Designing a minibinder against a Rotaria prefoldin subunit

The binder covers a surface of this Rotaria prefoldin subunit made of a helix, the loop after it and a neighboring pair of strands. The helix mixes charged and nonpolar side chains, while the strands offer aromatic rings and an exposed backbone edge.

Target sequence: MTSNSHDEETEKMLGQLQMKMIDIQTSLKKSTTQIEELKREIQRSKITDKEITTLDENTPMYCSIGRMFVLNNKSDIREQIEKKIKTCENDVKKHQV

Starting binder, 83 residues: GPPPKAFFIEVIPNPNADLVLIGTFYEDGSAVIRIFDVKTGDKDVFRADSPDDLDELFEQVRKFLEERGVDDDFYFDPEAFLQ

Backbone model:
């Protein structure tokens, strides 16, 4: 009797530990994936900023939003990019704490 | 060279391809489209020397994107941009 009850309790405890380990692993993978996505967004933004820096300010600049192109000026695009980079960098720090 | 008439910027954060496209259209009707691969750092350049070559330019870019799993026309429609 106690042997069967003890074996069942031990199996239940092992199952609870396994579920906890899976939860921890899932949370770590989610955080790692989010950090990687944020880092790629930073790199996209840096590439875009670098390439538009050399472009003439007086020339119309169109940015894709979905299936449309929206007219922007260079300074507004660079400001949006700078804000995007700072936001992403802060979000990376949040995931690392 | 000729003065630029317009620039366009398109970002493709597709899971199969992570690309930044930057195009320059010039006053003489020529164009250059530069495509940057965010994951590899590779750069590819496509050119049209005259307005007559623009259709071929856009087809080359469309095929380049298709080869990388970006076959959604929404991401590259320069004719909408030229309206």
């Amino acid at each position: 009797m106690t042997s069967n009850s003890h074996d069942e309790e031990t199996e239940k405890m092992l199952g609870q530990l396994q579920m906890k380990m899976i939860d921890i692993q899932t949370s770590l993978k989610k955080s790692t994936t989010q950090i990687e996505e944020l880092k790629r967004e930073i790199q996209r933004s840096k590439i875009t900023d670098k390439e538009i820096t050399t472009l003439d300010e007086n020339t119309p600049m169109y940015c894709s939003i979905g299936r449309m192109f929206v007219l922007n000026n260079k300074s507004d695009i660079r400001e949006q990019i700078e804000k995007k980079i700072k936001t992403c960098e802060n979000d990376v720090k949040k995931h690392q704490v | 060279g000729p003065p630029p008439k317009a620039f366009f910027i398109e970002v493709i954060p597709n899971p199969n391809a992570d690309l930044v496209l930057i195009g320059t259209f010039y006053e003489d009707g020529s164009a250059v489209i530069r495509i940057f691969d965010v994951k590899t750092g590779d750069k590819d350049v496509f050119r049209a020397d005259s307005p007559d070559d623009l259709d071929e330019l856009f087809e080359q870019v469309r095929k380049f994107l298709e080869e990388r799993g970006v076959d959604d026309d929404f991401y590259f429609d320069p004719e909408a941009f030229l309206q």

All structures and binding effects here are predicted by computer, and none is measured in a laboratory. Each step makes replacements in the incumbent, the best design so far, and is compared with it.

What does I9E/V38I/F74V do to the starting binder? The variant is far inferior by the score and has no reliable pose. In the incumbent, I9 on the first strand rests against the target's I52, M61 and C63, while its backbone pairs with target Y62 and S64. Burying a glutamate there is the likeliest problem, although the loop replacements at binder positions 38 and 74 are not tested separately.

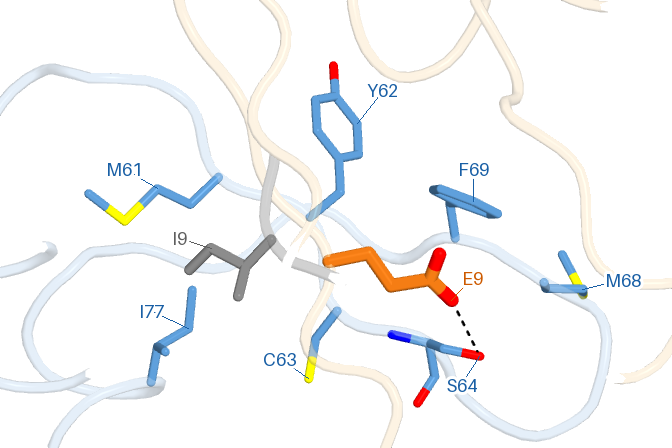
I9E is shown with the target's M61, Y62, C63 and S64, with the old side chain gray, the new one orange and target residues blue. These views use one predicted model apiece and draw its polar contacts as dashes; the text counts only contacts that most of the models share.

How does K5I/I22R fare? It gives a much poorer predicted binder, which the model cannot place with confidence. The original K5 only grazes target T59 and P60, whereas I22, on the second strand, lies against target E51. Arginine could in principle pair with that glutamate, but it may be too long and polar for the space. The loss cannot be assigned to either replacement alone.

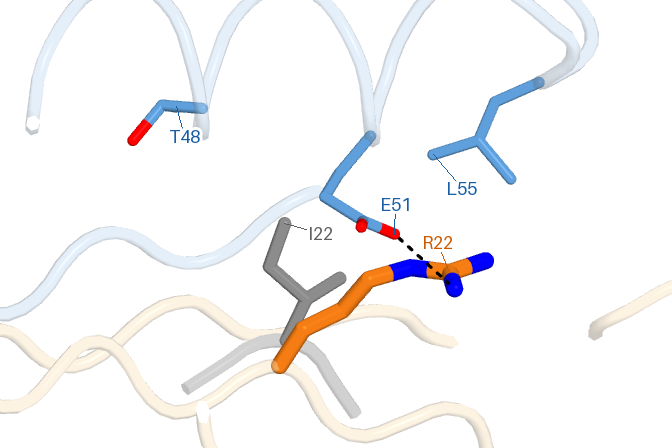
I22R is shown beside the target's T48, E51 and L55.

What comes of F7V/F8M/T24F? This design is superior by the score and becomes the incumbent. On the first strand, V7 keeps the backbone hydrogen bonds to target P60 and Y62 and the contact with L55, but gives up phenylalanine's packing on T59 and M61. M8 takes over the contact with target F69. The binder's F24 lightly brushes target E51 and L55, and its P4 now meets L55. Valine suits strands and methionine is adaptable, so the fit may be easier, but the gain belongs to the set.

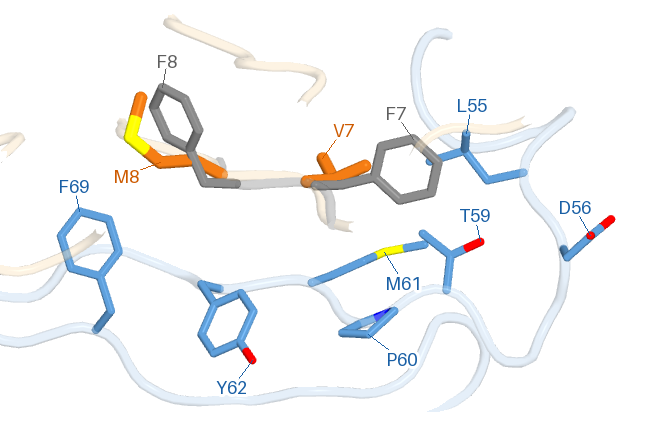
F7V and F8M are shown with the target's L55, T59, P60, M61, Y62 and F69.

Does F36L/A80L change the prediction? The score stays about level, and the incumbent remains. On the third strand, L36 covers target I47 and E51 as phenylalanine does, suggesting that a ring is optional. L80, in the binder's second helix, reaches target Y62 and F69, where alanine has no steady contact. The added packing brings no net benefit.

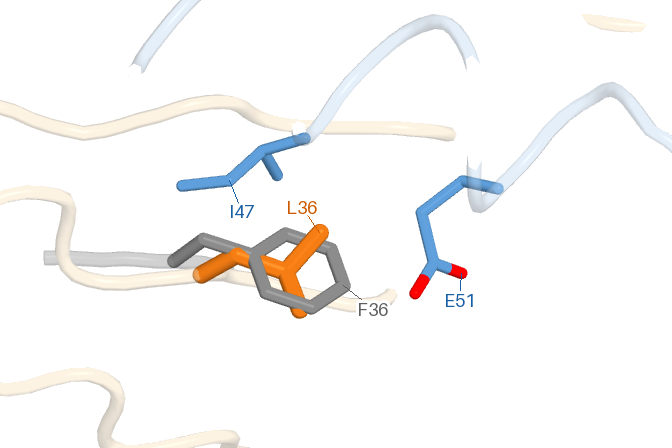
F36L is shown with the target's I47 and E51.

Where does I9Y/E10S leave the design? It is a poorer predicted binder. The incumbent's I9 now sits against target T48 and C63. Tyrosine keeps those contacts and the strand pairing, and also reaches target Y62 and I77, while S10 loses most of glutamate's contact with target S64. Touching more residues need not mean fitting better, and the ring may crowd a site suited to isoleucine.

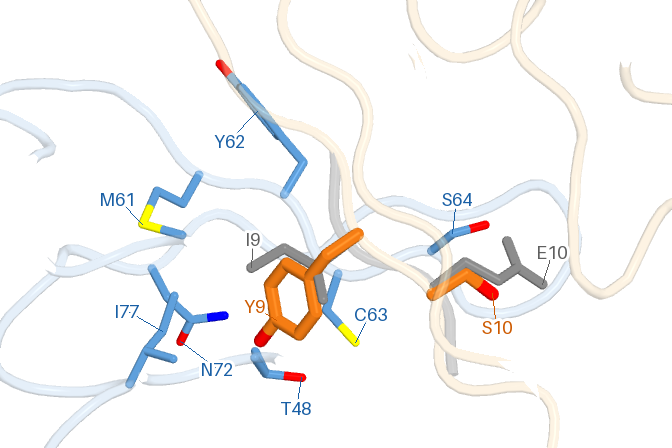
I9Y and E10S are shown with the target's T48, Y62, C63, S64 and I77.

What follows from V38L/F74N/F81K? The result is inferior by the score. The binder's loop residue 38 moves from target R40 and R44 to Q43, R44 and I47, and neither version of its residue 74 has a steady contact. In the second helix, F81 lies on target Y62 and F69. Lysine keeps F69, meets R67 and hydrogen-bonds to S64 and the G66 backbone, but leaves Y62. Those polar bonds may be a poor exchange for aromatic packing.

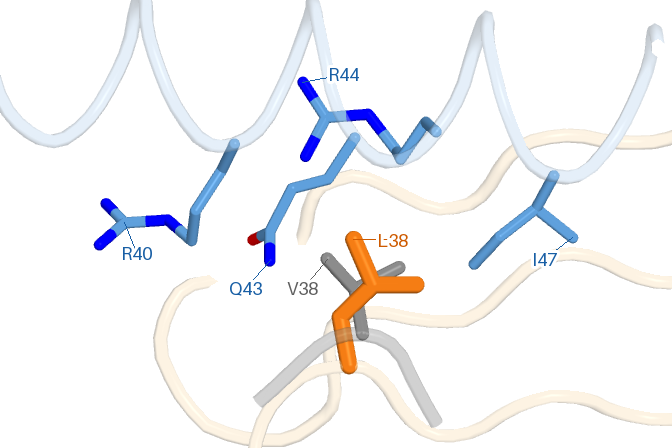
V38L is shown with the target's R40, Q43, R44 and I47.

How does D18Y/F36R/F81Y compare? It scores far below the incumbent. The binder's loop residue D18 forms salt bridges with target R40 and R44, and tyrosine can only pack along that helix. R36 gains a salt bridge to target E51 but uncovers I47, while Y81 keeps target Y62 and loses F69. The binder's I9 also loses its backbone bond to target S64. Lost charge pairing, nonpolar cover and strand pairing could all contribute.

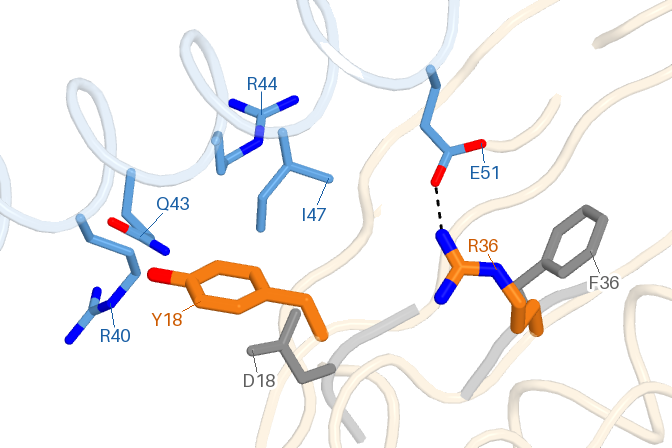
D18Y and F36R are shown with the target's R40, R44, I47 and E51, with the old binder laid onto the new pose.

What is the effect of I22A/F24L/R34N? Predicted binding is poorer. All these replacements shrink side chains facing target E51. A22 scarcely reaches it, L24 loses the ring's light touch, and N34 offers a hydrogen bond where arginine makes a salt bridge. The binder's I9 also slips off target T48. Together they probably leave this part of the target helix too loosely held.

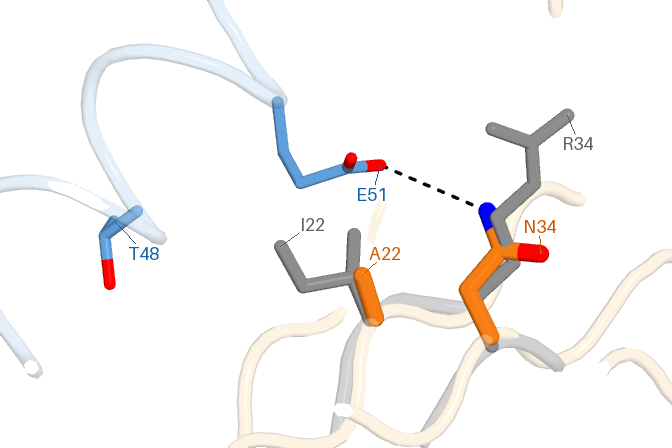
I22A and R34N are shown with the target's T48 and E51.

What happens with V20D/I22S/D73W? The design is far inferior by the score, and no dependable pose emerges. In the incumbent, the second strand lays V20 on target R44 and I47, and I22 on E51, while the binder's D73 has no steady contact. Making both strand residues polar plausibly removes a nonpolar face that rests on the helix, though the tryptophan's part is unknown.

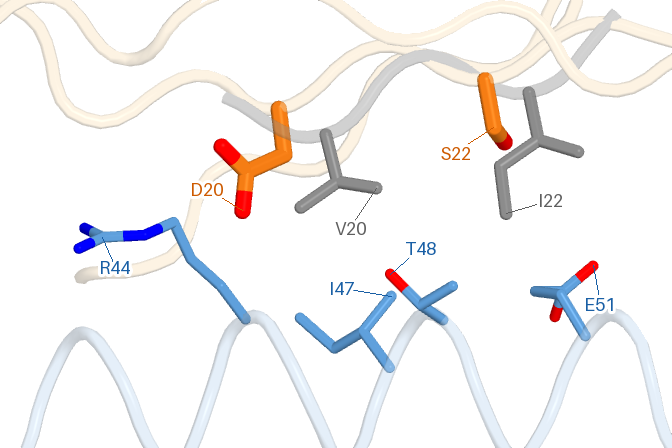
V20D and I22S are shown with the target's R44, I47, T48 and E51, with the variant laid onto the earlier design's pose.

Does E10S/K39R make a difference? It is neither a better nor a poorer predicted binder, so the incumbent stays. S10 again hardly reaches target S64. The binder's K39 rests against target R40, and arginine brings its positive charge close to that like charge, with no evident net cost. Since E10S is tolerated here, the tyrosine becomes the likelier cause of the loss with I9Y/E10S.

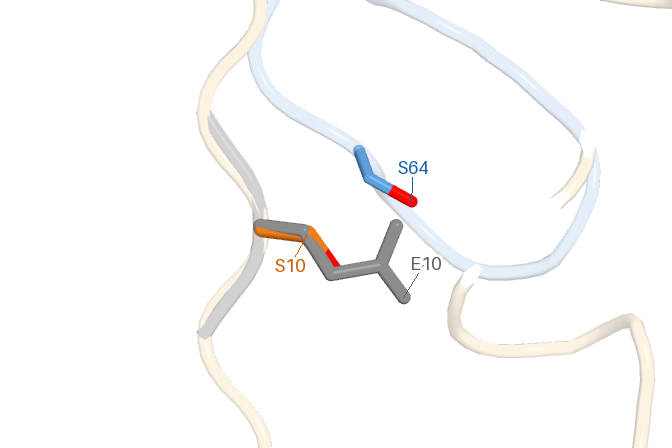
E10S is shown beside the target's S64.

How about V11I/F36Y/V38A? By the score it is roughly even with the incumbent, and it is not kept. The binder's I11 touches target R44 just as valine does. Y36 preserves the packing on target I47 and E51 and adds a hydrogen bond to E51, while A38 keeps target R44 but loses R40. The small gain and loss may cancel, or neither may matter much.

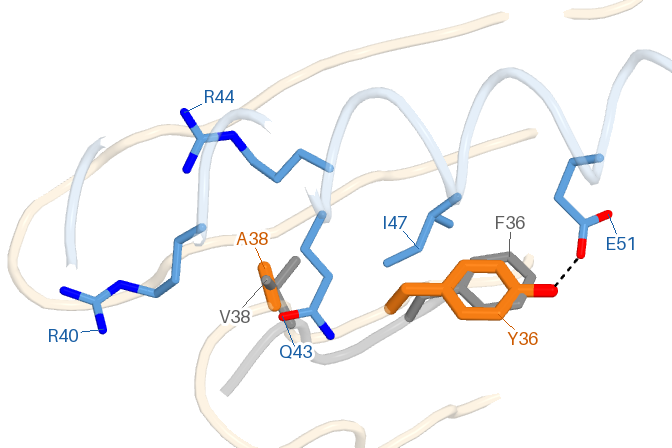
V38A and F36Y are shown with the target's R40, R44, I47 and E51.

What does P3S/V11A/F36I bring? Predicted binding is essentially unchanged, and the incumbent holds. Near the binder's amino terminus, S3 hydrogen-bonds to target D56, which proline only skims. A11 largely withdraws from target R44, and I36 still covers target I47 and E51. Binder position 36 thus appears to accept several shapes, provided they supply nonpolar surface.

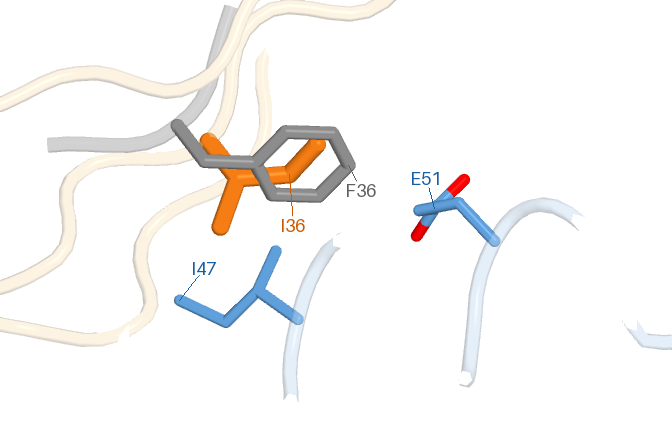
F36I is shown with the target's I47 and E51.

Where does F24L/D73I land? It is about equal by the score and is not carried forward. L24 gives up the faint contact with target E51 and L55, and binder residue 73 has no steady partner before or after. The ring at 24 therefore seems dispensable, which points to I22A, R34N or both as the source of the earlier loss with I22A/F24L/R34N.

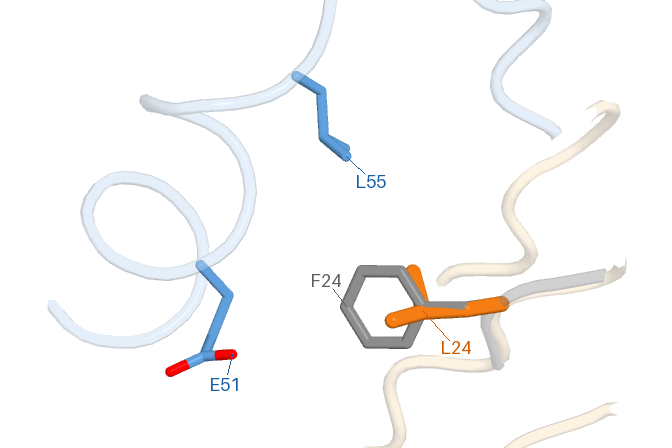
F24L is shown near the target's E51 and L55.

What is the outcome of A6L/F36Y? The variant is a far poorer predicted binder, with no trustworthy pose. F36Y is tolerated in an earlier step, so suspicion falls on A6L. The binder's A6 sits against target Y62 at the start of the paired strand, where leucine may not fit without pushing the strands apart.

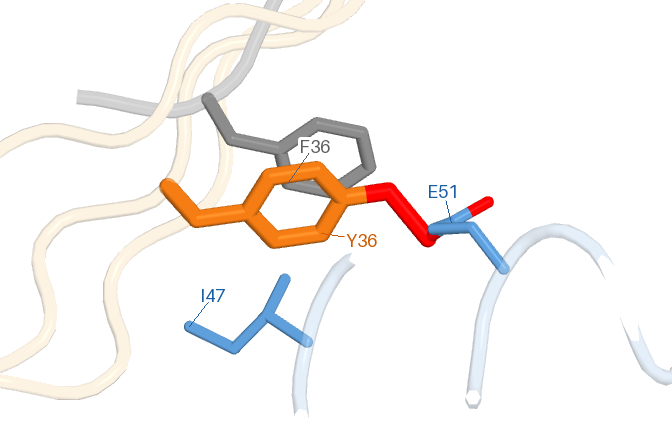
F36Y is shown with the target's I47 and E51.

How does the design respond to V20D/F81Y? It is markedly inferior by the score. D20 forms salt bridges with target R40 and R44 but abandons valine's contact with I47, and the binder's D18 loses its own bridges to those arginines. The pose shifts, and Y81 leaves target Y62 and only grazes F69. The new aspartate seems to displace an existing charge pair at the expense of packing, though the tyrosine may share the blame.

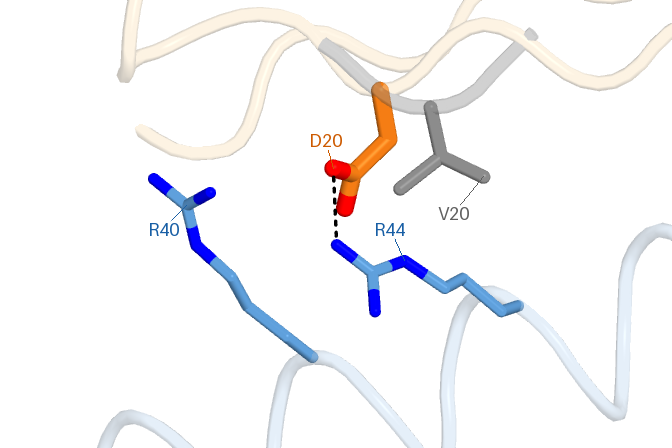
V20D is shown with the target's R40 and R44, with the old binder laid onto the new pose.

What results from F24L/F36Y/V38E? This is a poorer predicted binder. L24 again loses its light contacts, and Y36 again hydrogen-bonds to target E51. Both appear in variants that match the incumbent, making V38E the main suspect. Glutamate lies against target R40 and R44, as valine does, without forming a salt bridge, so it may pay for shedding water and get little back.

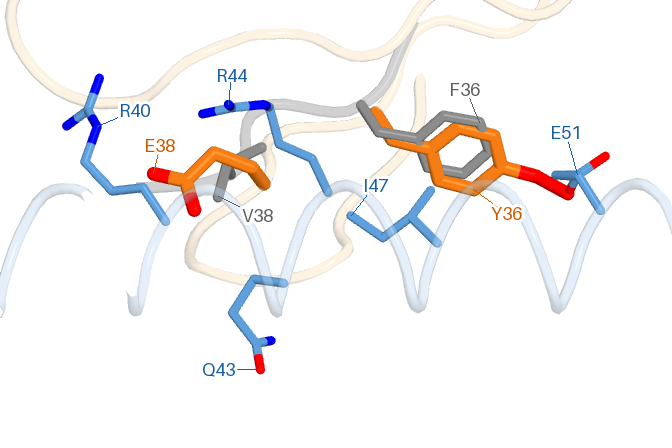
V38E and F36Y are shown with the target's R40, R44, I47 and E51.

What does P3Q/F76R do? It yields a better predicted binder, which becomes the incumbent. Where proline barely reaches target D56, Q3 hydrogen-bonds to the backbone of target T54 and D56 and packs against L55 and D56. The binder's F76 has no steady contact, and R76 sits near the like-charged target R67. Nearby, however, binder D73 gains a salt bridge to R67 and binder F74 settles on target F69, while binder F81 leaves Y62. Either the glutamine's grip or this rearranged loop could account for the gain.

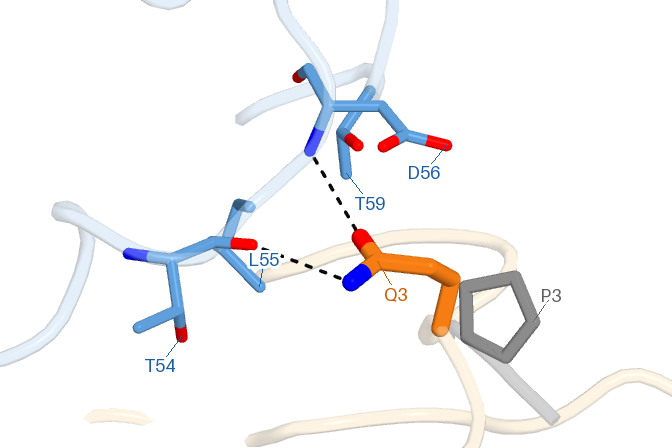
P3Q is shown with the target's T54, L55, D56 and T59.

How does K5A/V7Y/V20M turn out? It is far inferior by the score, and its pose is unresolved. The incumbent's K5 hardly touches target P60, V7 pairs with the target strand and packs on M61, and V20 lies on target R44 and I47. Larger side chains at 7 and 20 may disturb that fit, but the starting design holds a pose with phenylalanine at 7, so the old contacts do not settle the cause.

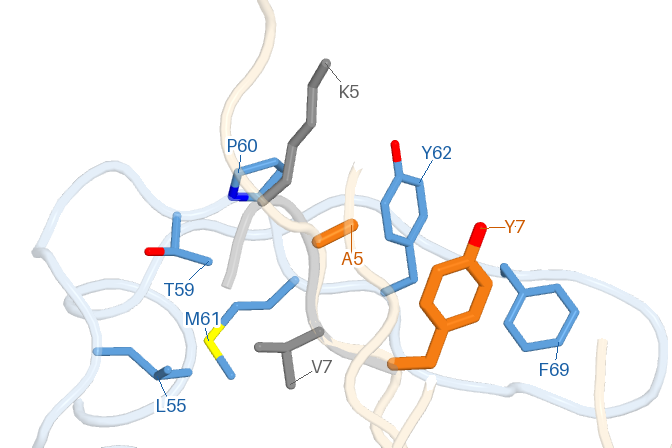
V7Y and K5A are shown with the target's L55, T59, P60, M61 and Y62.

The best design overall carries F7V/F8M/T24F and P3Q/F76R. It is a far better predicted binder than the start, and its interface is modelled with confidence.

Final sequence: GPQPKAVMIEVIPNPNADLVLIGFFYEDGSAVIRIFDVKTGDKDVFRADSPDDLDELFEQVRKFLEERGVDDDFYRDPEAFLQ

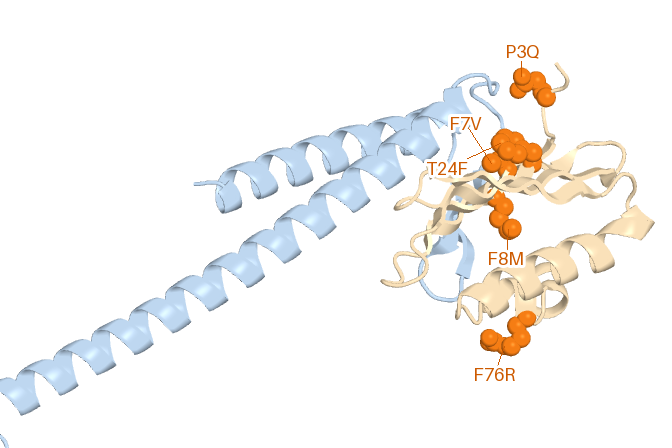
The whole final complex is shown with the target pale blue, the binder pale orange and the side chains that differ from the start as orange spheres.

The predictions favor a binder that extends the target's sheet, with positions 7 and 9 bonding to the backbone of target P60, Y62 and S64. Along that binder strand they favor alanine at 6, valine at 7 with methionine at 8, and isoleucine at 9. Against the target helix they favor compact nonpolar residues at 20 and 22, a nonpolar side chain at 36 to cover target I47, and a small uncharged one at 38. Aspartate at 18 complements target R40 and R44, and arginine at 34 is retained near target E51. At the edges, the best design uses glutamine at 3 for the target's loop backbone, aspartate at 73 for target R67, and phenylalanines at 74 and 81 for target F69. Binder positions 10, 11 and 24 appear more forgiving.

The predictions argue against extra bulk at 6 or 9, acidic residues at 9, 20 or 38, polar ones at 22, and giving up D18 or F81, although these warnings are inferred from combined replacements. Above all, they favor keeping the strand pairing and nonpolar fit over trading them for a new salt bridge or hydrogen bond.